Interviewer: The target is a ribonuclease P protein component from Chloroflexota: MLNRKFRLTRSNDFQRVKQKGTSFAHPIMILIKLPNPDPLLRIGISAGRTVGNAVLRNRAKRRMRASLKGFIPQLQIGWDLVFLARKPITDATYTELIGAEKQLLERAGLFKHENESSSG

The starting design is a 72-residue minibinder: DEEEEELAIERFEDALDLFLYEFEKYYDVFKNIDLLVSMIYALGKEYGVDEDEVEYYVDDTLNDYYIEALYQ

Folding the sequences together gives this model.
Amino acid sequence: MLNRKFRLTRSNDFQRVKQKGTSFAHPIMILIKLPNPDPLLRIGISAGRTVGNAVLRNRAKRRMRASLKGFIPQLQIGWDLVFLARKPITDATYTELIGAEKQLLERAGLFKHENESSSG
Amino acid sequence: DEEEEELAIERFEDALDLFLYEFEKYYDVFKNIDLLVSMIYALGKEYGVDEDEVEYYVDDTLNDYYIEALYQ
Repeated sequence: MLNRKFRLTRSNDFQRVKQKGTSFAHPIMILIKLPNPDPLLRIGISAGRTVGNAVLRNRAKRRMRASLKGFIPQLQIGWDLVFLARKPITDATYTELIGAEKQLLERAGLFKHENESSSG
Repeated sequence: DEEEEELAIERFEDALDLFLYEFEKYYDVFKNIDLLVSMIYALGKEYGVDEDEVEYYVDDTLNDYYIEALYQ
């Protein structure tokens, strides 16, 4: 479960991020990012009925929340993020979840220290 | 205590999954949203899950239903 301060939960917030945000696609999930004017990081996770029944959807979301937890300390503040599960996620290993999330977060430029010199 | 709270939440989550699976078979979700929400809160109370935490699961559940309507 994500810490309360990182939760994006309101339907209007999800809608705003989906409508105005920038999307990055992976075969098993989609990341959408939108700037937050406050120095906050909020993360929403959703799995539509195309993923499967309620058991499958909630399992996918719990696995995504668990795998994302380790990335959160590494991410920039000032963003609302929405992760959308896609149907193939039901067959994904935990390692594949981690890999997909890392790729998406890198492509979105969301890791801290992205602007640091790599001279070391 | 922390382990007991975590276990209670895990048991609640398992029960919620089964409840939603059954609810979706017999009810039109959009015609019965008030019933669905009230039953999720009742389930949370049965499993000793804090009401603020249950609210999170209510929002989490409803967002799945509504997000499909937005992303057709």

What does the site look like?

Designer: It is rich in positive side chains, including target R4, R7, R49, R57, K61, R62 and R65. The binder's first helix lies against the target stretch from N53 to R62, while its third helix reaches from target R4 past T9 and F14 to R49. All structures and binding effects here are computed predictions, not experimental measurements. Each design is made from the best so far, called the parent, and edits always refer to the binder.

Interviewer: What happens with I9F, F30W and Y65Q?

Designer: Y65 rests against target R49, while I9 and F30 have no lasting contact. The design is predicted to bind much worse. No reliable bound arrangement emerges, so the contacts cannot say which edit is responsible.

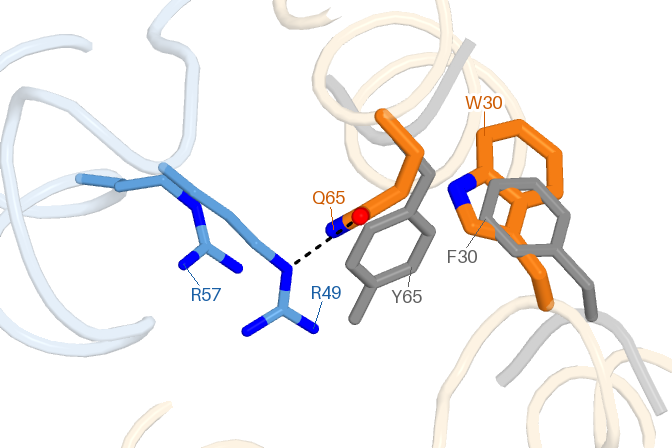
Y65Q and F30W are shown with target R49 and R57, with old side chains gray, new ones orange and target residues blue. Only one of the repeated predictions is pictured each time, with dashes for its possible hydrogen bonds; the text counts only contacts that most of the models share.

Interviewer: And D59S alone?

Designer: D59 only grazes target T9. The edit is predicted to be neutral, and the parent stays. Serine grazes T9 too, suggesting that neither short side chain contributes much.

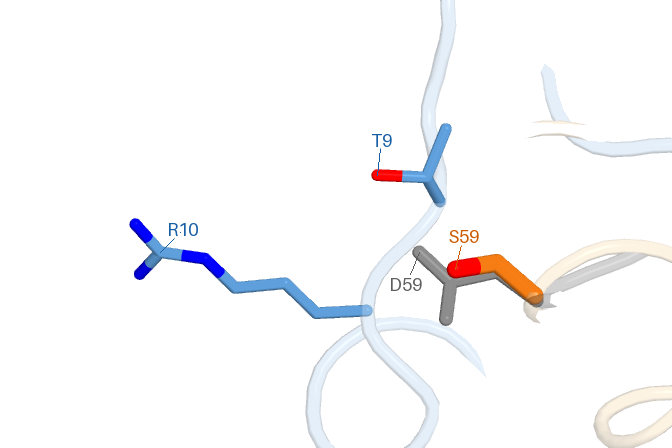
D59S is shown beside target T9 and R10.

Interviewer: What about D50N, E55D, I67R and L70V?

Designer: I67 lies against target F14 and K18, and L70 against target Q15; the other two have no stable partner. The set is predicted to be very damaging, leaving the binder's placement uncertain. Arginine near target K18 may be repelled, though that edit is not isolated.

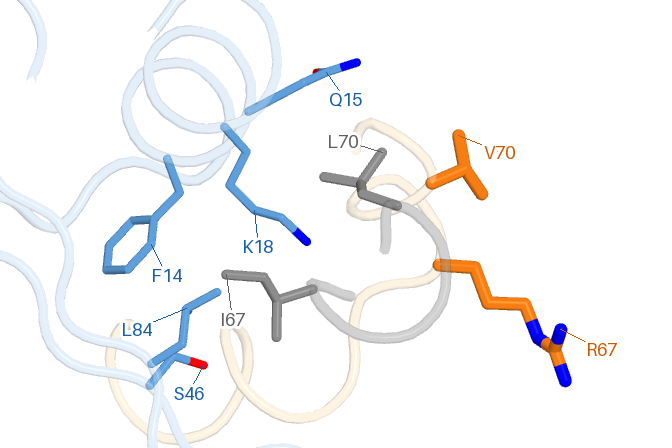
I67R and L70V are overlaid on the parent's pose near target F14, Q15 and K18.

Interviewer: How do D50F, E53D, E55Q and E68S fare?

Designer: E53 touches target M1 and forms salt bridges with R4 and R7. E68 meets target G48 and holds R49 by both side chain and backbone. D50 and E55 lack steady contacts. The modelled interaction gets weaker. D53 keeps only the R4 bridge and S68 scarcely reaches R49, so lost charge pairing is a likely cause.

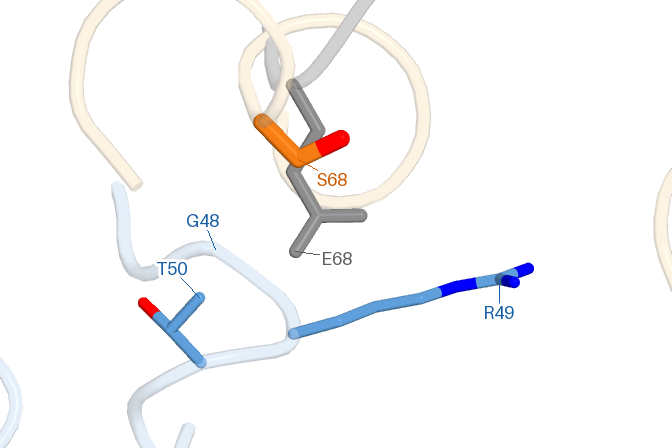
E68S appears with target G48, R49 and T50.

Interviewer: What of L20V, E24F, D60N and E68Q?

Designer: L20 touches target A54, and the acids pair with target R57, K61, R65 and R49. Together these edits are predicted to weaken binding greatly. There is no dependable pose, plausibly because three negative charges facing a positive surface disappear.

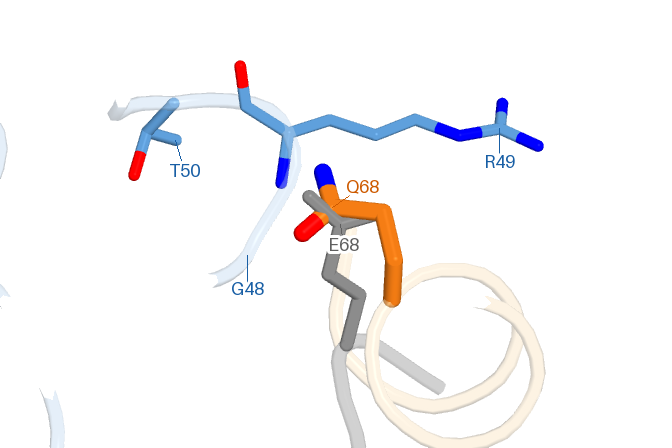
E68Q is drawn near target G48, R49 and T50.

Interviewer: What does N63L do by itself?

Designer: N63 hydrogen-bonds to the backbone of target T9 and leans on F14. The edit is predicted to be highly deleterious. Leucine makes only glancing contacts, and binder E68 loses its bond to the target R49 backbone. Asparagine's amide probably helps seat the helix through a bond that leucine's side chain cannot make.

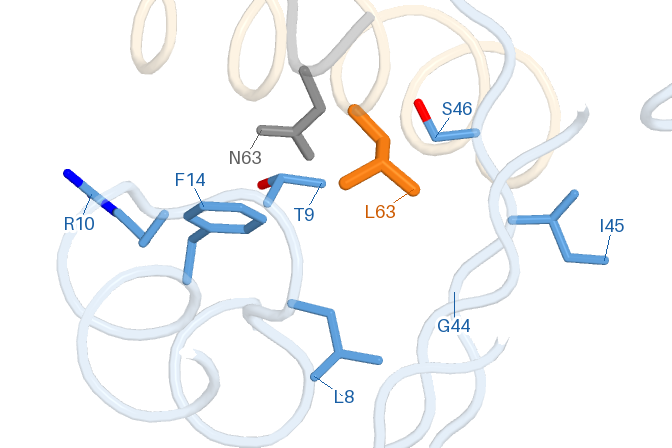
N63L sits among target T9, F14, I45 and S46.

Interviewer: And I9M, D17N, Y21V and D64F?

Designer: D17 engages target V55, N58 and R62, Y21 touches target N53, and D64 bonds to target S46, A47 and K61. I9 has no regular partner. Predicted binding is far worse, with no trustworthy placement. A phenyl ring cannot replace the polar bonds of D64, which may be part of the cause.

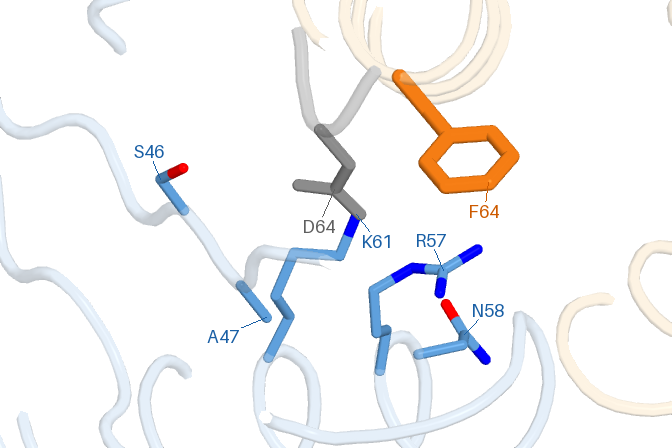
D64F is shown with target S46, A47, R57 and K61.

Interviewer: What about Y56F?

Designer: Y56 lies against target R7 and T9 and hydrogen-bonds to R65. The edit is predicted to be beneficial, and this design becomes the parent. F56 packs against all three, and binder D64 gains a bridge to target R57, though binder L70 leaves target Q15. The ring seems to be what matters, and the hydroxyl may cost more to bury than its bond repays.

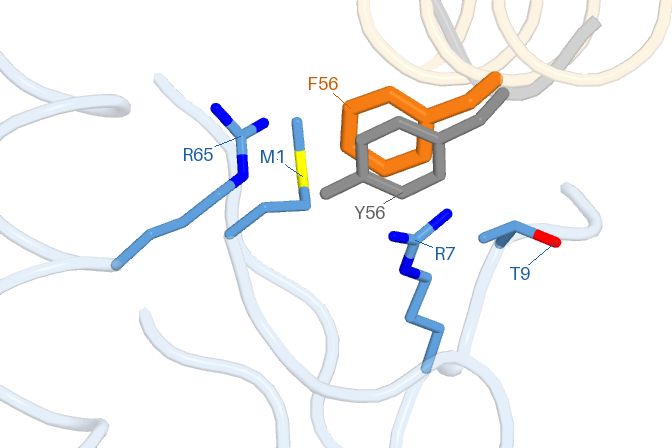
Y56F appears among target M1, R7, T9 and R65.

Interviewer: What follows from M39R, D59R, E68D and Y71F?

Designer: M39 has no persistent contact. In this parent, D59 rests on target T9, E68 holds target R49, and Y71 brushes target K18. The modelled interaction gets stronger, and all four carry forward. R59 hydrogen-bonds to T9, F71 settles against K18, and D68 keeps the R49 bonds while adding target G48, although binder Y65 loses R49. Any of these gains could contribute.

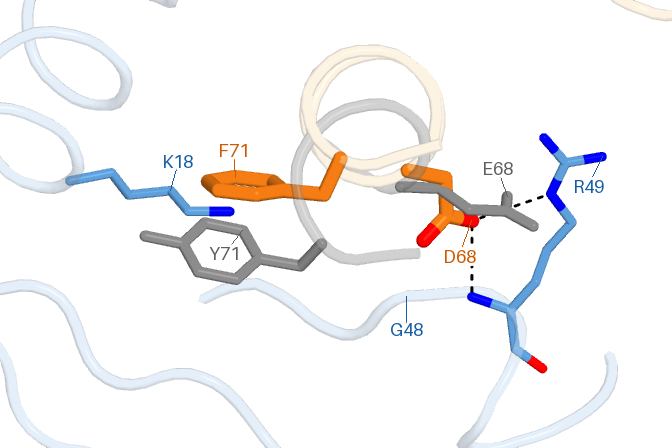
Y71F and E68D are shown with target K18, G48 and R49, the old binder overlaid on the new pose.

Interviewer: How about F30L, E53M, D60K and T61N?

Designer: E53 bridges target R4 and R7, and D60 bridges target K61 and R65. F30 and T61 merely skim the target. This design is predicted to bind far worse. The binder shifts, those bridges vanish, and K60 sits near target R65, so lost attraction and new repulsion probably combine.

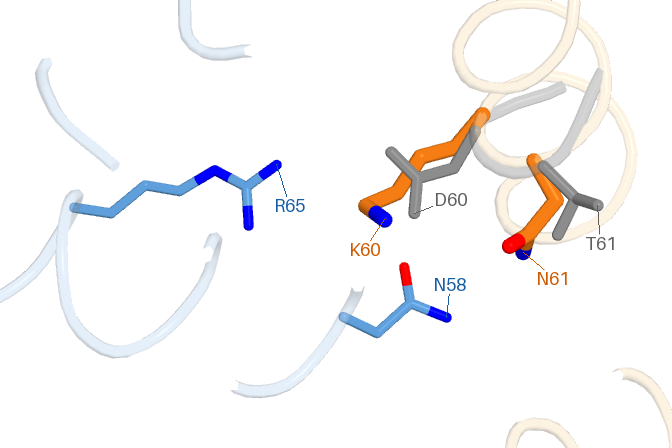
D60K and T61N appear with target N58 and R65, the old binder overlaid on the new pose.

Interviewer: And F71L alone?

Designer: F71 rests against target K18. The edit is predicted to be tolerated, with essentially no change, so the parent stays. Leucine has no lasting contact, which suggests that this packing adds little.

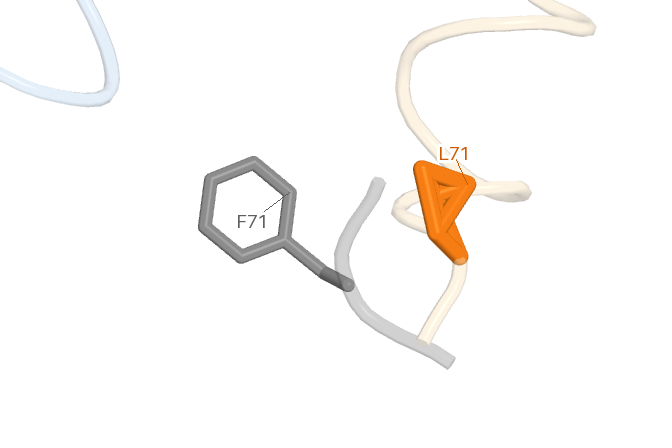
F71L is shown with the old binder overlaid on the new pose and no target residue near enough to draw.

Interviewer: What happens with D17M, E53D, R59M and I67V?

Designer: D17 bonds to target N58 and R62, E53 to target R4 and R7, and R59 to target T9; I67 touches target F14 and K18. The modelled interaction gets much weaker. D53 keeps both bridges, but M17 only packs, and M59 and V67 make faint contact. The missing polar bonds may matter most, even though binder D14 picks up target R62.

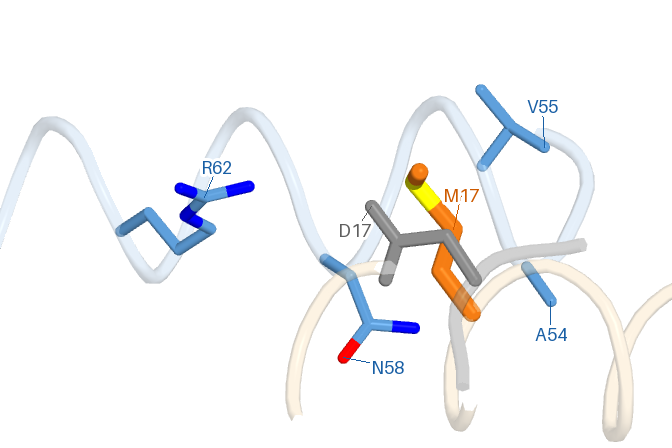
D17M is drawn beside target A54, V55, N58 and R62.

Interviewer: What about F56Y, T61Y and D64E?

Designer: F56 contacts target M1, R7, T9 and R65, and T61 grazes target K61. D64 bonds to target S46, A47, R57 and K61. The combination is predicted to be strongly deleterious. Y56 keeps its packing and Y61 only skims the surface, while E64 loses the aspartate's bonds despite having the same charge. That spot may be too tight for the longer acid.

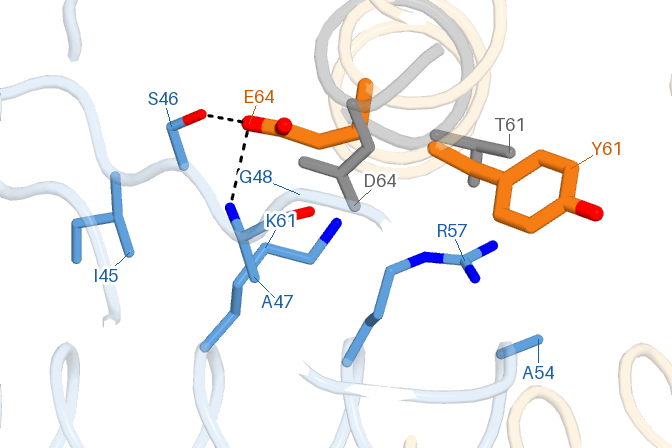
D64E and T61Y are shown near target S46, A47, R57 and K61.

Interviewer: And E13P, E53D, Y57R and R59L?

Designer: On the target, E13 touches R62, E53 bridges R4 and R7, Y57 touches M1, and R59 bonds to T9. These edits are predicted to weaken binding sharply. The bridges and the hydrogen bond go, and the binder's new arginine approaches target R62. Repulsion there could contribute, as could proline distorting the first helix.

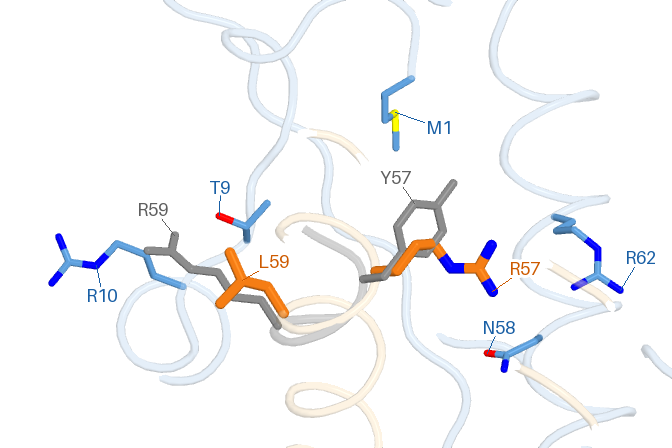
R59L and Y57R appear with target M1, T9, R10 and R62.

Interviewer: How do D1G, E13D and F56Y fare?

Designer: D1 has no stable contact, E13 touches target R62, and F56 meets target M1, R7, T9 and R65. The design is predicted to bind much worse. D13 gains a bridge to R62, but Y56 loses M1 and R65. That fits a preference for phenylalanine, although the contacts hardly explain so large a drop.

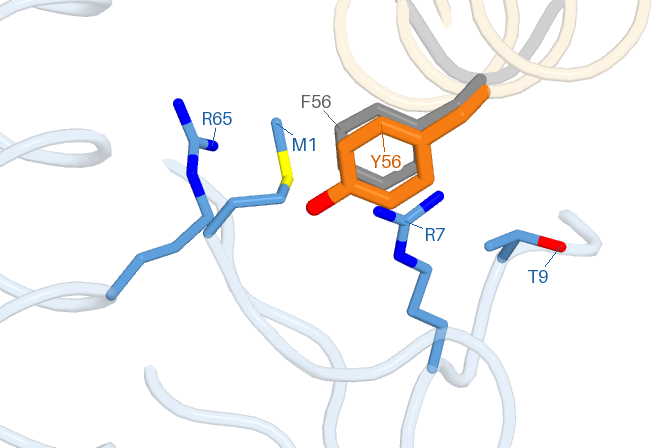
F56Y is drawn among target M1, R7, T9 and R65.

Interviewer: What does D68N do alone?

Designer: D68 packs against target G48 and R49, with a salt bridge and a backbone hydrogen bond to the latter. The edit is predicted to be severely damaging. N68 keeps the packing but loses both bonds; elsewhere, binder R59 loses its hydrogen bond and binder F71 its packing. Since the shape barely changes, the negative charge is probably what counts.

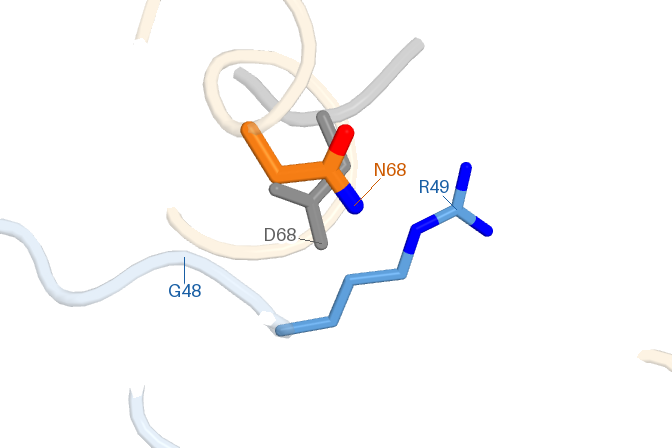
D68N is shown beside target G48 and R49.

Interviewer: What of E53L, T61V, N63V and Q72M?

Designer: E53 bridges target R4 and R7, and N63 bonds to the target T9 backbone. T61 brushes target K61, and Q72 has no regular partner. The modelled interaction gets far weaker. L53 forms no bridges, and V63 touches target F14 without the hydrogen bond. As with N63L, nonpolar side chains seem poor substitutes here.

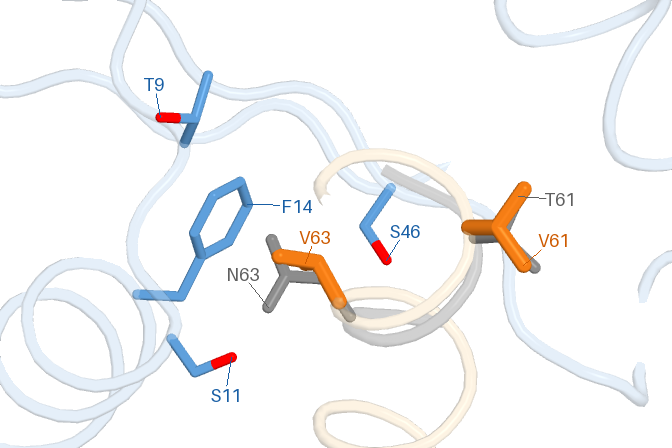
N63V and T61V appear near target T9, S11, F14 and S46.

Interviewer: And D14P, D52R and I67V?

Designer: D14 lacks a steady contact, D52 grazes target R4, and I67 touches target F14 and K18. The set is predicted to be advantageous and gives a new parent. R52 packs against R4 despite their like charges, V67 keeps only K18, and P14 gains no partner. These contacts do not readily explain the gain, and no single edit can be credited.

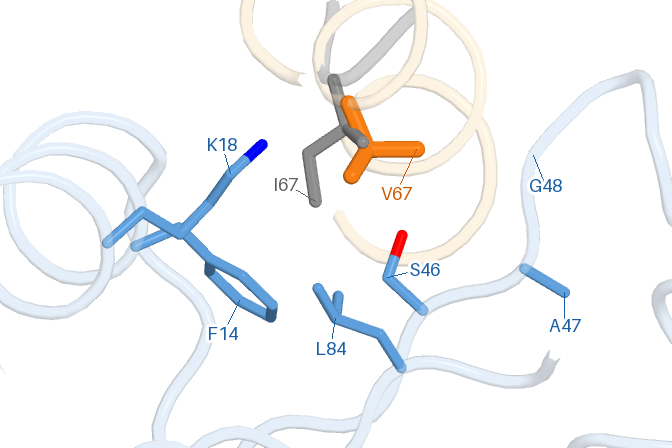
I67V is shown with target F14, K18, S46 and L84.

Interviewer: What about E13A, D17N, E53K and R59K?

Designer: In this parent, E13 and D17 both bridge target R62, E53 bridges target R4 and R7, and R59 bonds to target T9. The edits are predicted to weaken binding greatly, and no convincing pose remains. Removing two acids and reversing a third likely spoils the charge match.

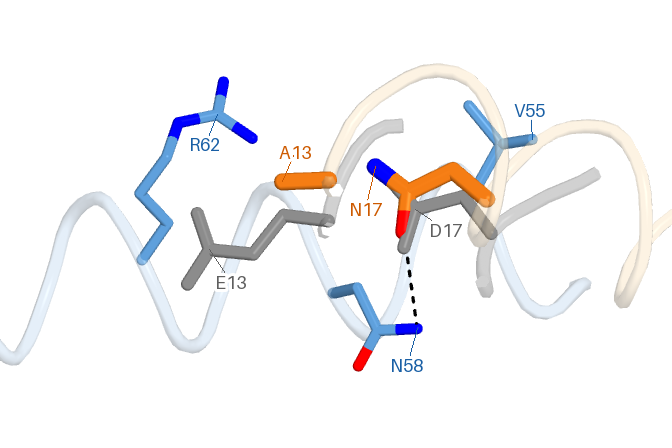
D17N and E13A are drawn with target V55, N58 and R62.

Interviewer: Which design comes out best overall?

Designer: It carries D14P, M39R, D52R, Y56F, D59R, I67V, E68D and Y71F. It is predicted to bind far better than the start, with a confidently modelled interface. Its sequence is: DEEEEELAIERFEPALDLFLYEFEKYYDVFKNIDLLVSRIYALGKEYGVDEREVEFYVRDTLNDYYVDALFQ

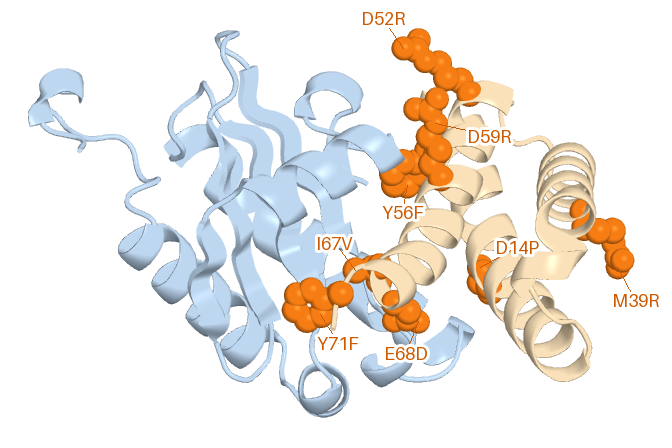
The final complex shows the target in pale blue and the binder in pale orange, with side chains that differ from the start as orange spheres.

Interviewer: So what does this target want from a binder?

Designer: The predictions favor well-placed acids. On the binder's third helix, E53 meets target R4 and R7, D60 meets target K61 and R65, D64 meets target S46, A47, R57 and K61, and D68 meets target R49. On its first helix, E13 and D17 pair with target R62, and E24 with target R57.

Single edits give the clearest guidance: a negative charge at binder position 68, asparagine at 63 to bond with the target backbone, and phenylalanine over tyrosine at 56. Position 71 accepts leucine as well as phenylalanine. Support for the other acids, arginine at 59 and a nonpolar residue at 67 is less direct, coming from contacts and combined edits.

The predictions argue against neutralizing or reversing the paired acids, making position 63 nonpolar, and probably lengthening D64. Added positive charge can be accommodated at binder positions 52 and 59, but appears best avoided where an acid already bridges to the target.